The target was a DUF397 domain-containing protein from Streptomyces. Its site was mainly a loop near the N-terminus, rich in serine, glycine and glutamate, and the binder was an antibody Fv.

Target sequence: MHTFHWQMSSYCGEGESCVHVAATARAIHITESADPSGAILTTTPGAFSTLVQALKGEREVTVGRPTGIEVVLGEDNTVRIRAAATPGTAVTTDRPRWDTFVRGVRAGEFDHFLART

Starting Fv: VH: QVQLQQSGPRLVRPSQTLSLTCAISGDSVSSVGVWWSWIRQSPSRGLEWLGRTLYYNSENNKYAVSVESRITVNPDTSRNQFTLQLNSVTPEDTALYYCARAQRRSPFDSALYYWGQGTLVTVSS VL: QSALTQPASVSGSPGQSITISCTGTSSDIKDLDQVHWYQQHPDKAPKVLLYEVSKRASGVSSRFSGSKSGNTASLTISGLQAEDQADYHCQSFDSNSRRVFGGGTKLTVL

Backbone model:
Amino acid sequence: MHTFHWQMSSYCGEGESCVHVAATARAIHITESADPSGAILTTTPGAFSTLVQALKGEREVTVGRPTGIEVVLGEDNTVRIRAAATPGTAVTTDRPRWDTFVRGVRAGEFDHFLART
Amino acid sequence: QVQLQQSGPRLVRPSQTLSLTCAISGDSVSSVGVWWSWIRQSPSRGLEWLGRTLYYNSENNKYAVSVESRITVNPDTSRNQFTLQLNSVTPEDTALYYCARAQRRSPFDSALYYWGQGTLVTVSS
Amino acid sequence: QSALTQPASVSGSPGQSITISCTGTSSDIKDLDQVHWYQQHPDKAPKVLLYEVSKRASGVSSRFSGSKSGNTASLTISGLQAEDQADYHCQSFDSNSRRVFGGGTKLTVL
Repeated sequence: MHTFHWQMSSYCGEGESCVHVAATARAIHITESADPSGAILTTTPGAFSTLVQALKGEREVTVGRPTGIEVVLGEDNTVRIRAAATPGTAVTTDRPRWDTFVRGVRAGEFDHFLART
Repeated sequence: QVQLQQSGPRLVRPSQTLSLTCAISGDSVSSVGVWWSWIRQSPSRGLEWLGRTLYYNSENNKYAVSVESRITVNPDTSRNQFTLQLNSVTPEDTALYYCARAQRRSPFDSALYYWGQGTLVTVSS
Repeated sequence: QSALTQPASVSGSPGQSITISCTGTSSDIKDLDQVHWYQQHPDKAPKVLLYEVSKRASGVSSRFSGSKSGNTASLTISGLQAEDQADYHCQSFDSNSRRVFGGGTKLTVL
């Protein structure tokens, strides 16, 4: 089994539960360490790039169209992350952990997952 | 394989600064997602975590409350090491000092798997 | 900084089971699963024994088990052996992401 090299935002403290991202050959993986399901979302670098650009305010995401990755904010501070291609798999986190991830994205911490060959 | 090799003085005078170095082989101090910690151990206090650094964001450096006004932990990429500086030492800072690496192989494991050999530091006149 | 409370010493005979407790607060034990146990033999650095309350590190015997109830984590060693004689430390994180250790427990095998 391949070992993932998970990365969390540097704004997340050691020992805290956080959103984590890993890359393998052609895929991006996303999980959250407090999610009791243990779900791992697998997506493409292109879909992840679109999410990163949207979170940075560099690209508008059209509501109701597949953008590769959907993020749904629930009424109870629940945040669910899913890929349009695999809607049955969702990573569940909460608003504070999501906001910490967004802070890391905006600081450029995940940009190396987007590098072109 | 990852190894941590410590160096530094064994005797420091009260009011001086204790400086220790942890040299890294088999990994880089700048590795993404790798945390570098200092811990000390004494008969009276047992194991005491002192602080840590993450190369990519010094805002997430964190220190134990007991020493936070006197401690700095810094990475050094040119020598592939990280350092401890503890200012204004007293005899109560006498302890066996360890460096350690915390790295997540999965999101659920923050345990300290790699430790240096230990450096016994005595603070006395 | 907040210390986790462990008994100073525990003893047992070969073949017996013993339990070492580690008591903290809701923020560092009850509501947090990043609770780890280290074994330390004389003149050696600590080694990870259990991580995340109950998960064994690679190569650790199934005689070692962990659990948590309320504000107390527990390490249980069954079928006690002479080589189990060591110091045992629990470790968690406080609410500000600082590592905190217990005071340590010296296990004597009689």

Every structure and binding outcome here came from computation rather than experiment. Residues are numbered sequentially along each chain, not by an antibody scheme, and those labelled heavy or light belong to the binder.

In the starting model, heavy Arg52 and light Arg99 formed salt bridges with target Glu14. CDR-H2 lay against target Ser10, CDR-L3 followed the target loop from Gly13 to Glu16, and CDR-H3 reached target Trp6, His20 and Ser33.

The first step was heavy W35K, in CDR-H1, and predicted binding came out far weaker than for the start. The tryptophan had packed against target Met8 and Glu14. With lysine, the complex could not be modelled reliably, so there were no new contacts to inspect. Presumably a flexible, charged chain was a poor substitute for the broad indole, even beside a glutamate. The start remained the working design.

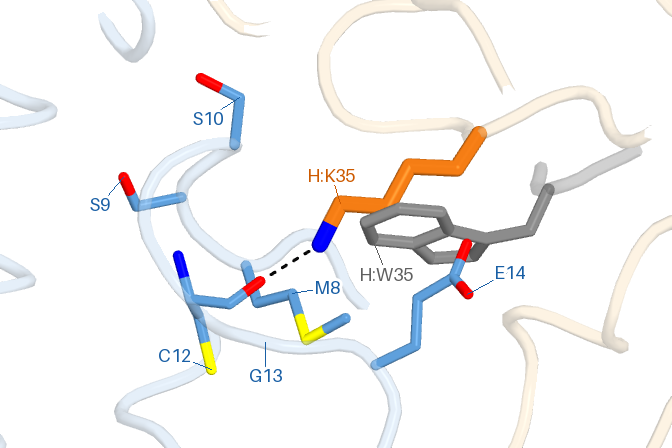
Heavy W35K near target Met8 and Glu14, with the old side chain in gray, the new one in orange and target residues in blue. Only one of the repeated predictions is pictured each time, with dashes for its possible hydrogen bonds; the discussion ignores those that don't recur across predictions.

Light F93Q, in CDR-L3, amounted to a large downgrade in predicted binding and was dropped. The phenyl ring had rested on target Glu14 and Gly15, and the glutamine variant gave no trustworthy arrangement of the complex. Glycine leaves the backbone exposed, and a flat ring probably covered that surface better than a polar amide could.

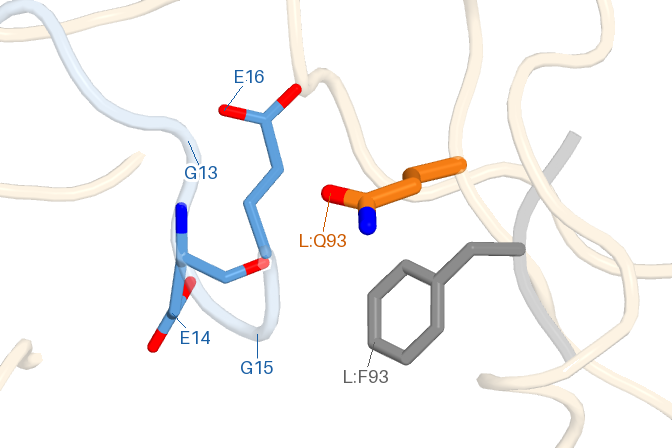
Light F93Q beside the target stretch from Gly13 to Glu16.

Relative to the working design, light S97H was predicted to bind about the same. This CDR-L3 serine had packed against target Gly13 and Glu16 and hydrogen-bonded to the backbone of Glu14. Histidine kept the packing but bonded to Glu16 instead, apparently an even trade. The serine stayed.

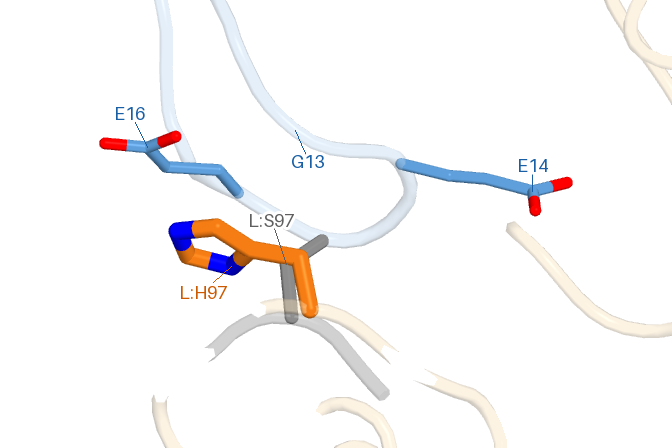
Light S97H with target Gly13, Glu14 and Glu16.

The heavy G33N variant was expected to bind more strongly, and it became the working design. Glycine at this CDR-H1 position had made no consistent contact, whereas asparagine grazed target Met8. Elsewhere, heavy Asn57 gained packing against target Tyr11. So light a direct touch suggested that part of the benefit was indirect, perhaps from steadying the loop once its flexible glycine was gone.

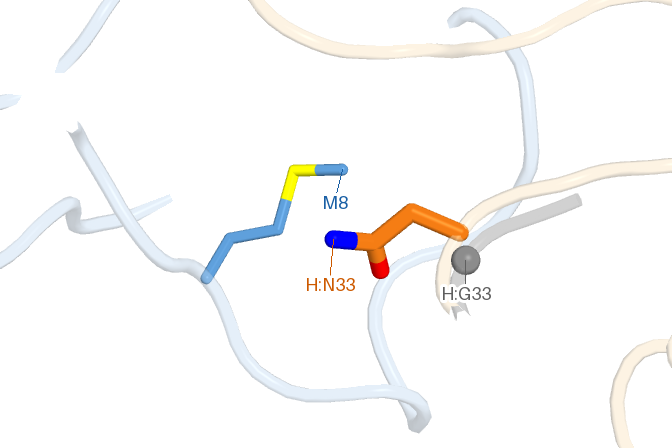
Heavy G33N near target Met8, with the old binder laid onto the new pose.

For light S97A, the takeaway was that modelled binding deteriorated, so the edit was left behind. Alanine still lay against target Glu16 but had no hydroxyl to bond to the backbone of Glu14. Unlike histidine, it offered no replacement, which suggested that hydrogen bonding mattered here beyond packing alone.

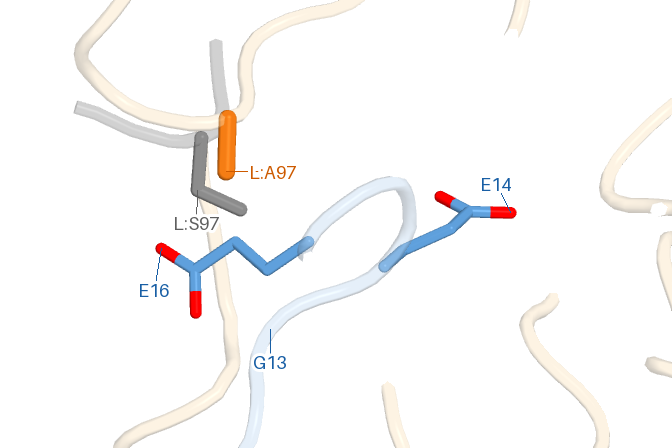
Light S97A with target Gly13, Glu14 and Glu16.

On the next prediction, heavy R104K, in CDR-H3, made binding essentially no different. In the working design, the arginine packed on target Met8 and hydrogen-bonded to the backbone of Gly13 and Glu16. Lysine retained only the packing, so those bonds seemed to add little net benefit. Arginine was kept.

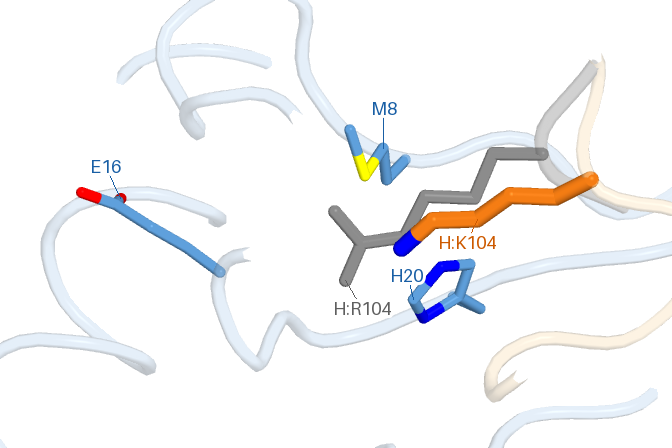
Heavy R104K with target Met8, Glu16 and His20, the old binder superposed on the new pose.

With heavy N60Y, in CDR-H2, computed binding came out far weaker, and the working design stood. The asparagine had hydrogen-bonded to the backbone of target Ser10 and Cys12, while the tyrosine variant could not be placed with any confidence. A short amide suits a close approach to main chain, and the bulky ring probably could neither fit nor reproduce those bonds.

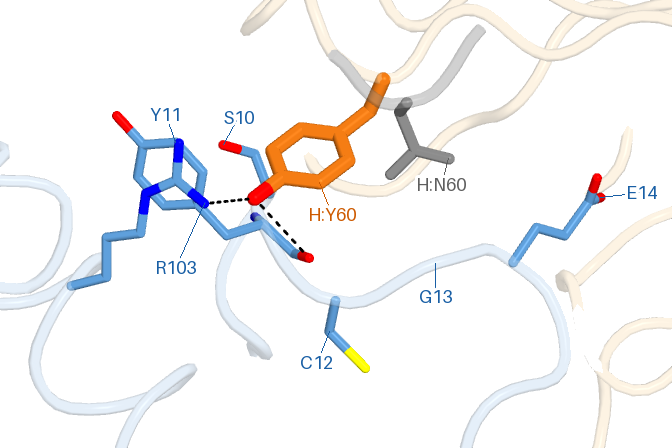
Heavy N60Y near target Ser10, Tyr11, Cys12 and Arg103.

Light S97D counted as an upgrade to predicted binding and was carried forward. Where serine had bonded to the backbone of target Glu14, aspartate bonded to that of both Glu14 and Gly15 and packed on Gly13. Heavy Asn33 also gained a hydrogen bond to the target backbone at Met8, as did heavy Arg104 at Glu14. A carboxylate is a good acceptor for backbone NH groups, and these gains apparently outweighed the like charge of nearby target Glu16.

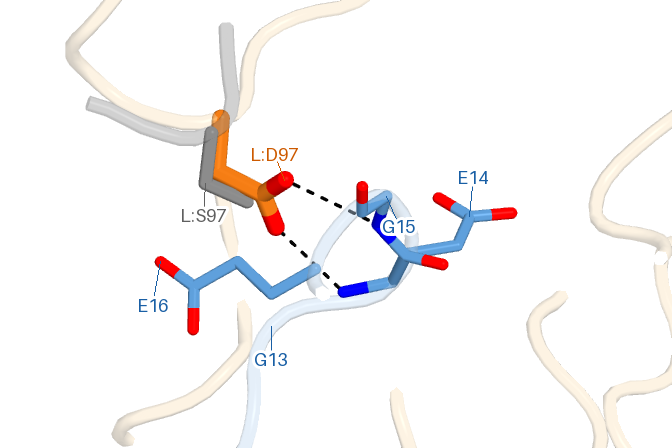
Light S97D alongside target Gly13, Glu14, Gly15 and Glu16.

Against that new working design, heavy W35S was predicted to bind worse and was set aside. Serine still touched target Glu14 and added a hydrogen bond to it, but the packing on Met8 vanished, and heavy Leu54 came off target Ser10. New contacts from heavy Asn33, heavy Arg104 and light Asp97 did not compensate. Taken with the lysine result, this pointed to a need for the indole's broad surface.

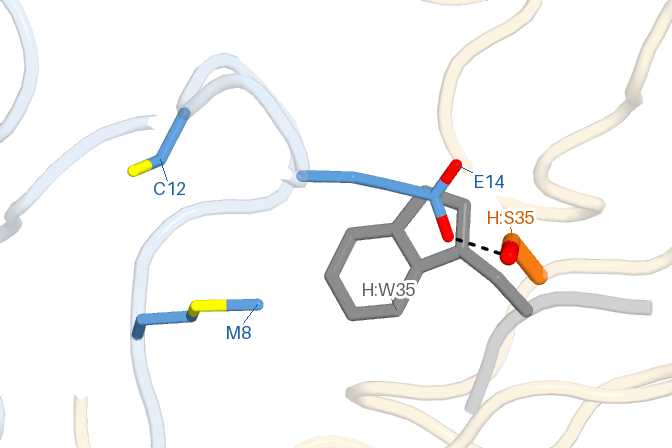
Heavy W35S with target Met8, Cys12 and Glu14.

The heavy S110T variant was expected to bind about as strongly as the working design and was not adopted. Both serine and threonine at this CDR-H3 position only brushed target Glu14 and Gly15, so the extra methyl group seemed to find little to do.

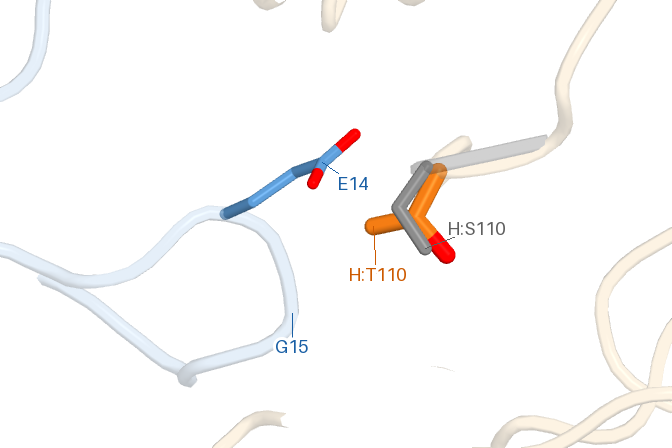
Heavy S110T near target Glu14 and Gly15.

The upshot of light V35L, in CDR-L1, was that modelled binding held steady. Neither side chain made lasting contact with the target, and a conservative hydrophobic swap outside the interface had little apparent reason to matter. Valine stayed.

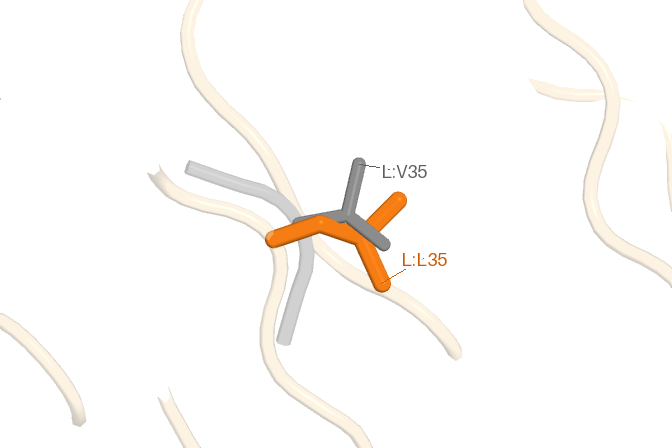
Light V35L, with no target residue close enough to be drawn.

At the next step, heavy N57L made binding weaker in the prediction and was discarded. This CDR-H2 asparagine had hydrogen-bonded to the backbone and side chain of target Ser10 while packing on Ser10 and Tyr11. Leucine, similar in size, preserved the packing but could not form the bonds, making their loss the likely cause.

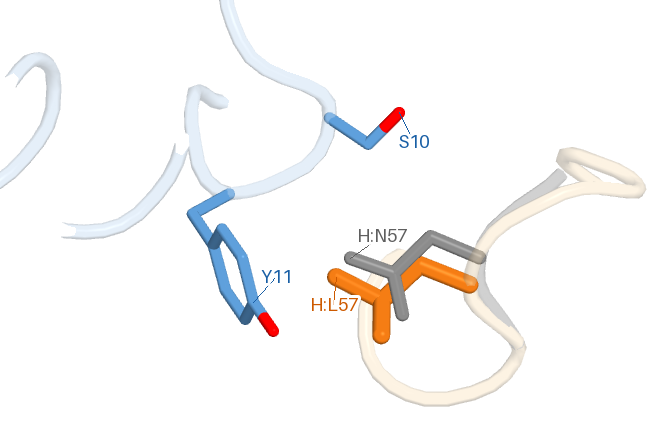
Heavy N57L beside target Ser10 and Tyr11.

With heavy S110Y, predicted binding came out about equal to the working design, which kept its serine. Tyrosine packed against target Glu14 and Gly15, which serine had merely skimmed. The contacts did not explain why that fuller packing brought no gain.

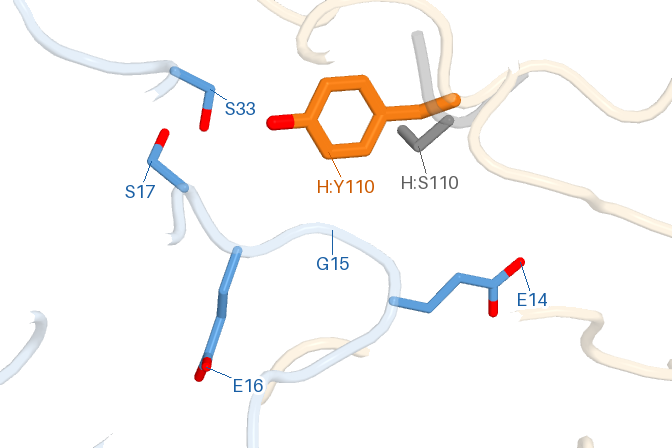
Heavy S110Y with target Glu14, Gly15, Glu16, Ser17 and Ser33.

Light D97N was a downgrade to computed binding, so aspartate stayed. Asparagine kept the packing on target Gly13 and the bond to the Gly15 backbone, and it removed the like charge near Glu16, but it lost the bond to the Glu14 backbone. Holding that main chain seemed to be worth more than relieving the repulsion.

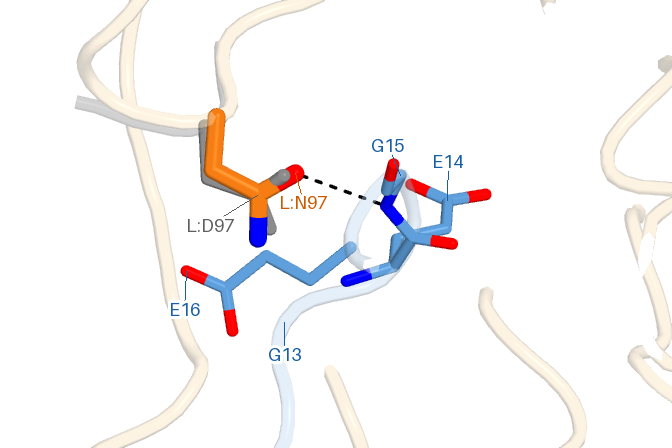
Light D97N alongside the target stretch from Gly13 to Glu16.

Relative to the working design, heavy L54T was predicted to bind worse and was not kept. This CDR-H2 leucine had leaned on target Ser10, whereas threonine made no persistent contact. The shorter, beta-branched side chain probably could not span the gap.

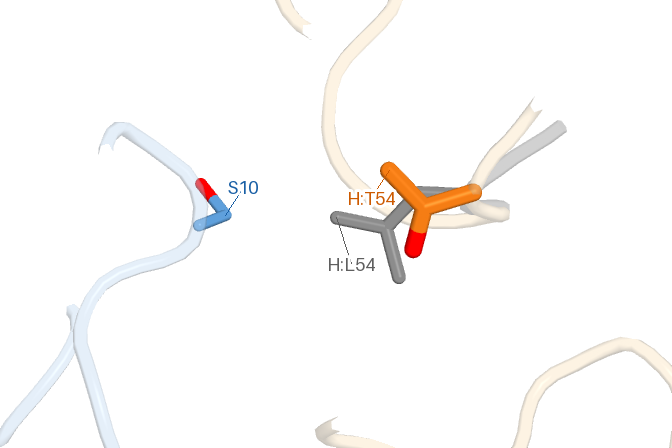
Heavy L54T near target Ser10.

The heavy Y56R variant was expected to bind more strongly and became the working design. Tyrosine at this CDR-H2 position had not engaged the target consistently, and arginine only just reached target Ser10, too little to explain the gain. A longer-range attraction to the acidic loop was possible but remained conjecture.

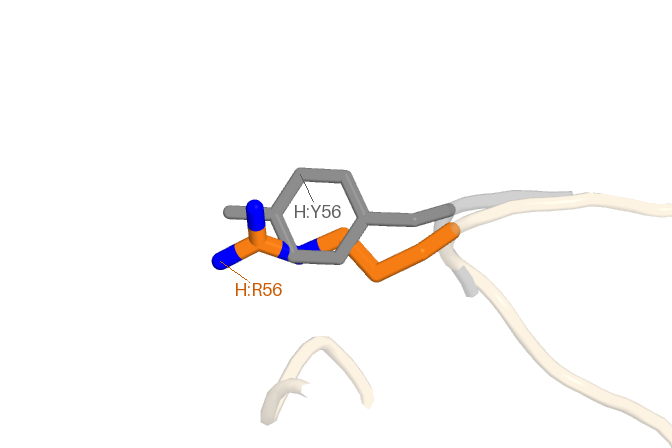
Heavy Y56R, shown without any target residues.

The best design overall thus combined heavy G33N/Y56R with light S97D. It was predicted to bind far better than the start, with a confidently modelled interface.

Final Fv: VH: QVQLQQSGPRLVRPSQTLSLTCAISGDSVSSVNVWWSWIRQSPSRGLEWLGRTLYRNSENNKYAVSVESRITVNPDTSRNQFTLQLNSVTPEDTALYYCARAQRRSPFDSALYYWGQGTLVTVSS VL: QSALTQPASVSGSPGQSITISCTGTSSDIKDLDQVHWYQQHPDKAPKVLLYEVSKRASGVSSRFSGSKSGNTASLTISGLQAEDQADYHCQSFDSNDRRVFGGGTKLTVL

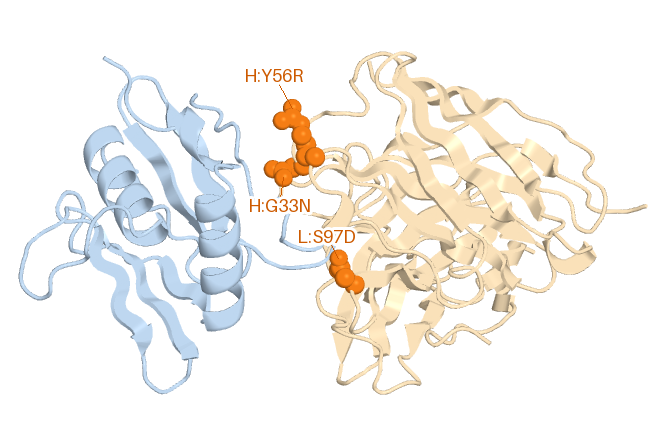
The whole final complex, with the target in pale blue, the binder in pale orange and the side chains from heavy G33N/Y56R and light S97D as orange spheres.

Taken together, the predictions favored a binder that covered the target loop with aromatic rings and held its backbone with short polar side chains. The rings were heavy Trp35, on target Met8 and Glu14, and light Phe93, on target Glu14 and Gly15. The polar grip came from heavy Asn57 and Asn60 around target Ser10 and Cys12, and from light Asp97 at target Glu14 and Gly15. Heavy Leu54 supplied the reach to pack on target Ser10, while heavy Asn33 and Arg56 were preferred for less certain reasons. The final model also had salt bridges from heavy Arg52 and light Arg99 to target Glu14, and from heavy Glu59 to target Arg103, though no edit tested them.

The edits at heavy 104, heavy 110 and light 35 made little computed difference. What the predictions argued against was removing hydrogen bonds at heavy 57 or light 97 without replacing them, shortening heavy Leu54 and, most strongly, trading either ring for a polar side chain or putting a bulky aromatic in place of heavy Asn60.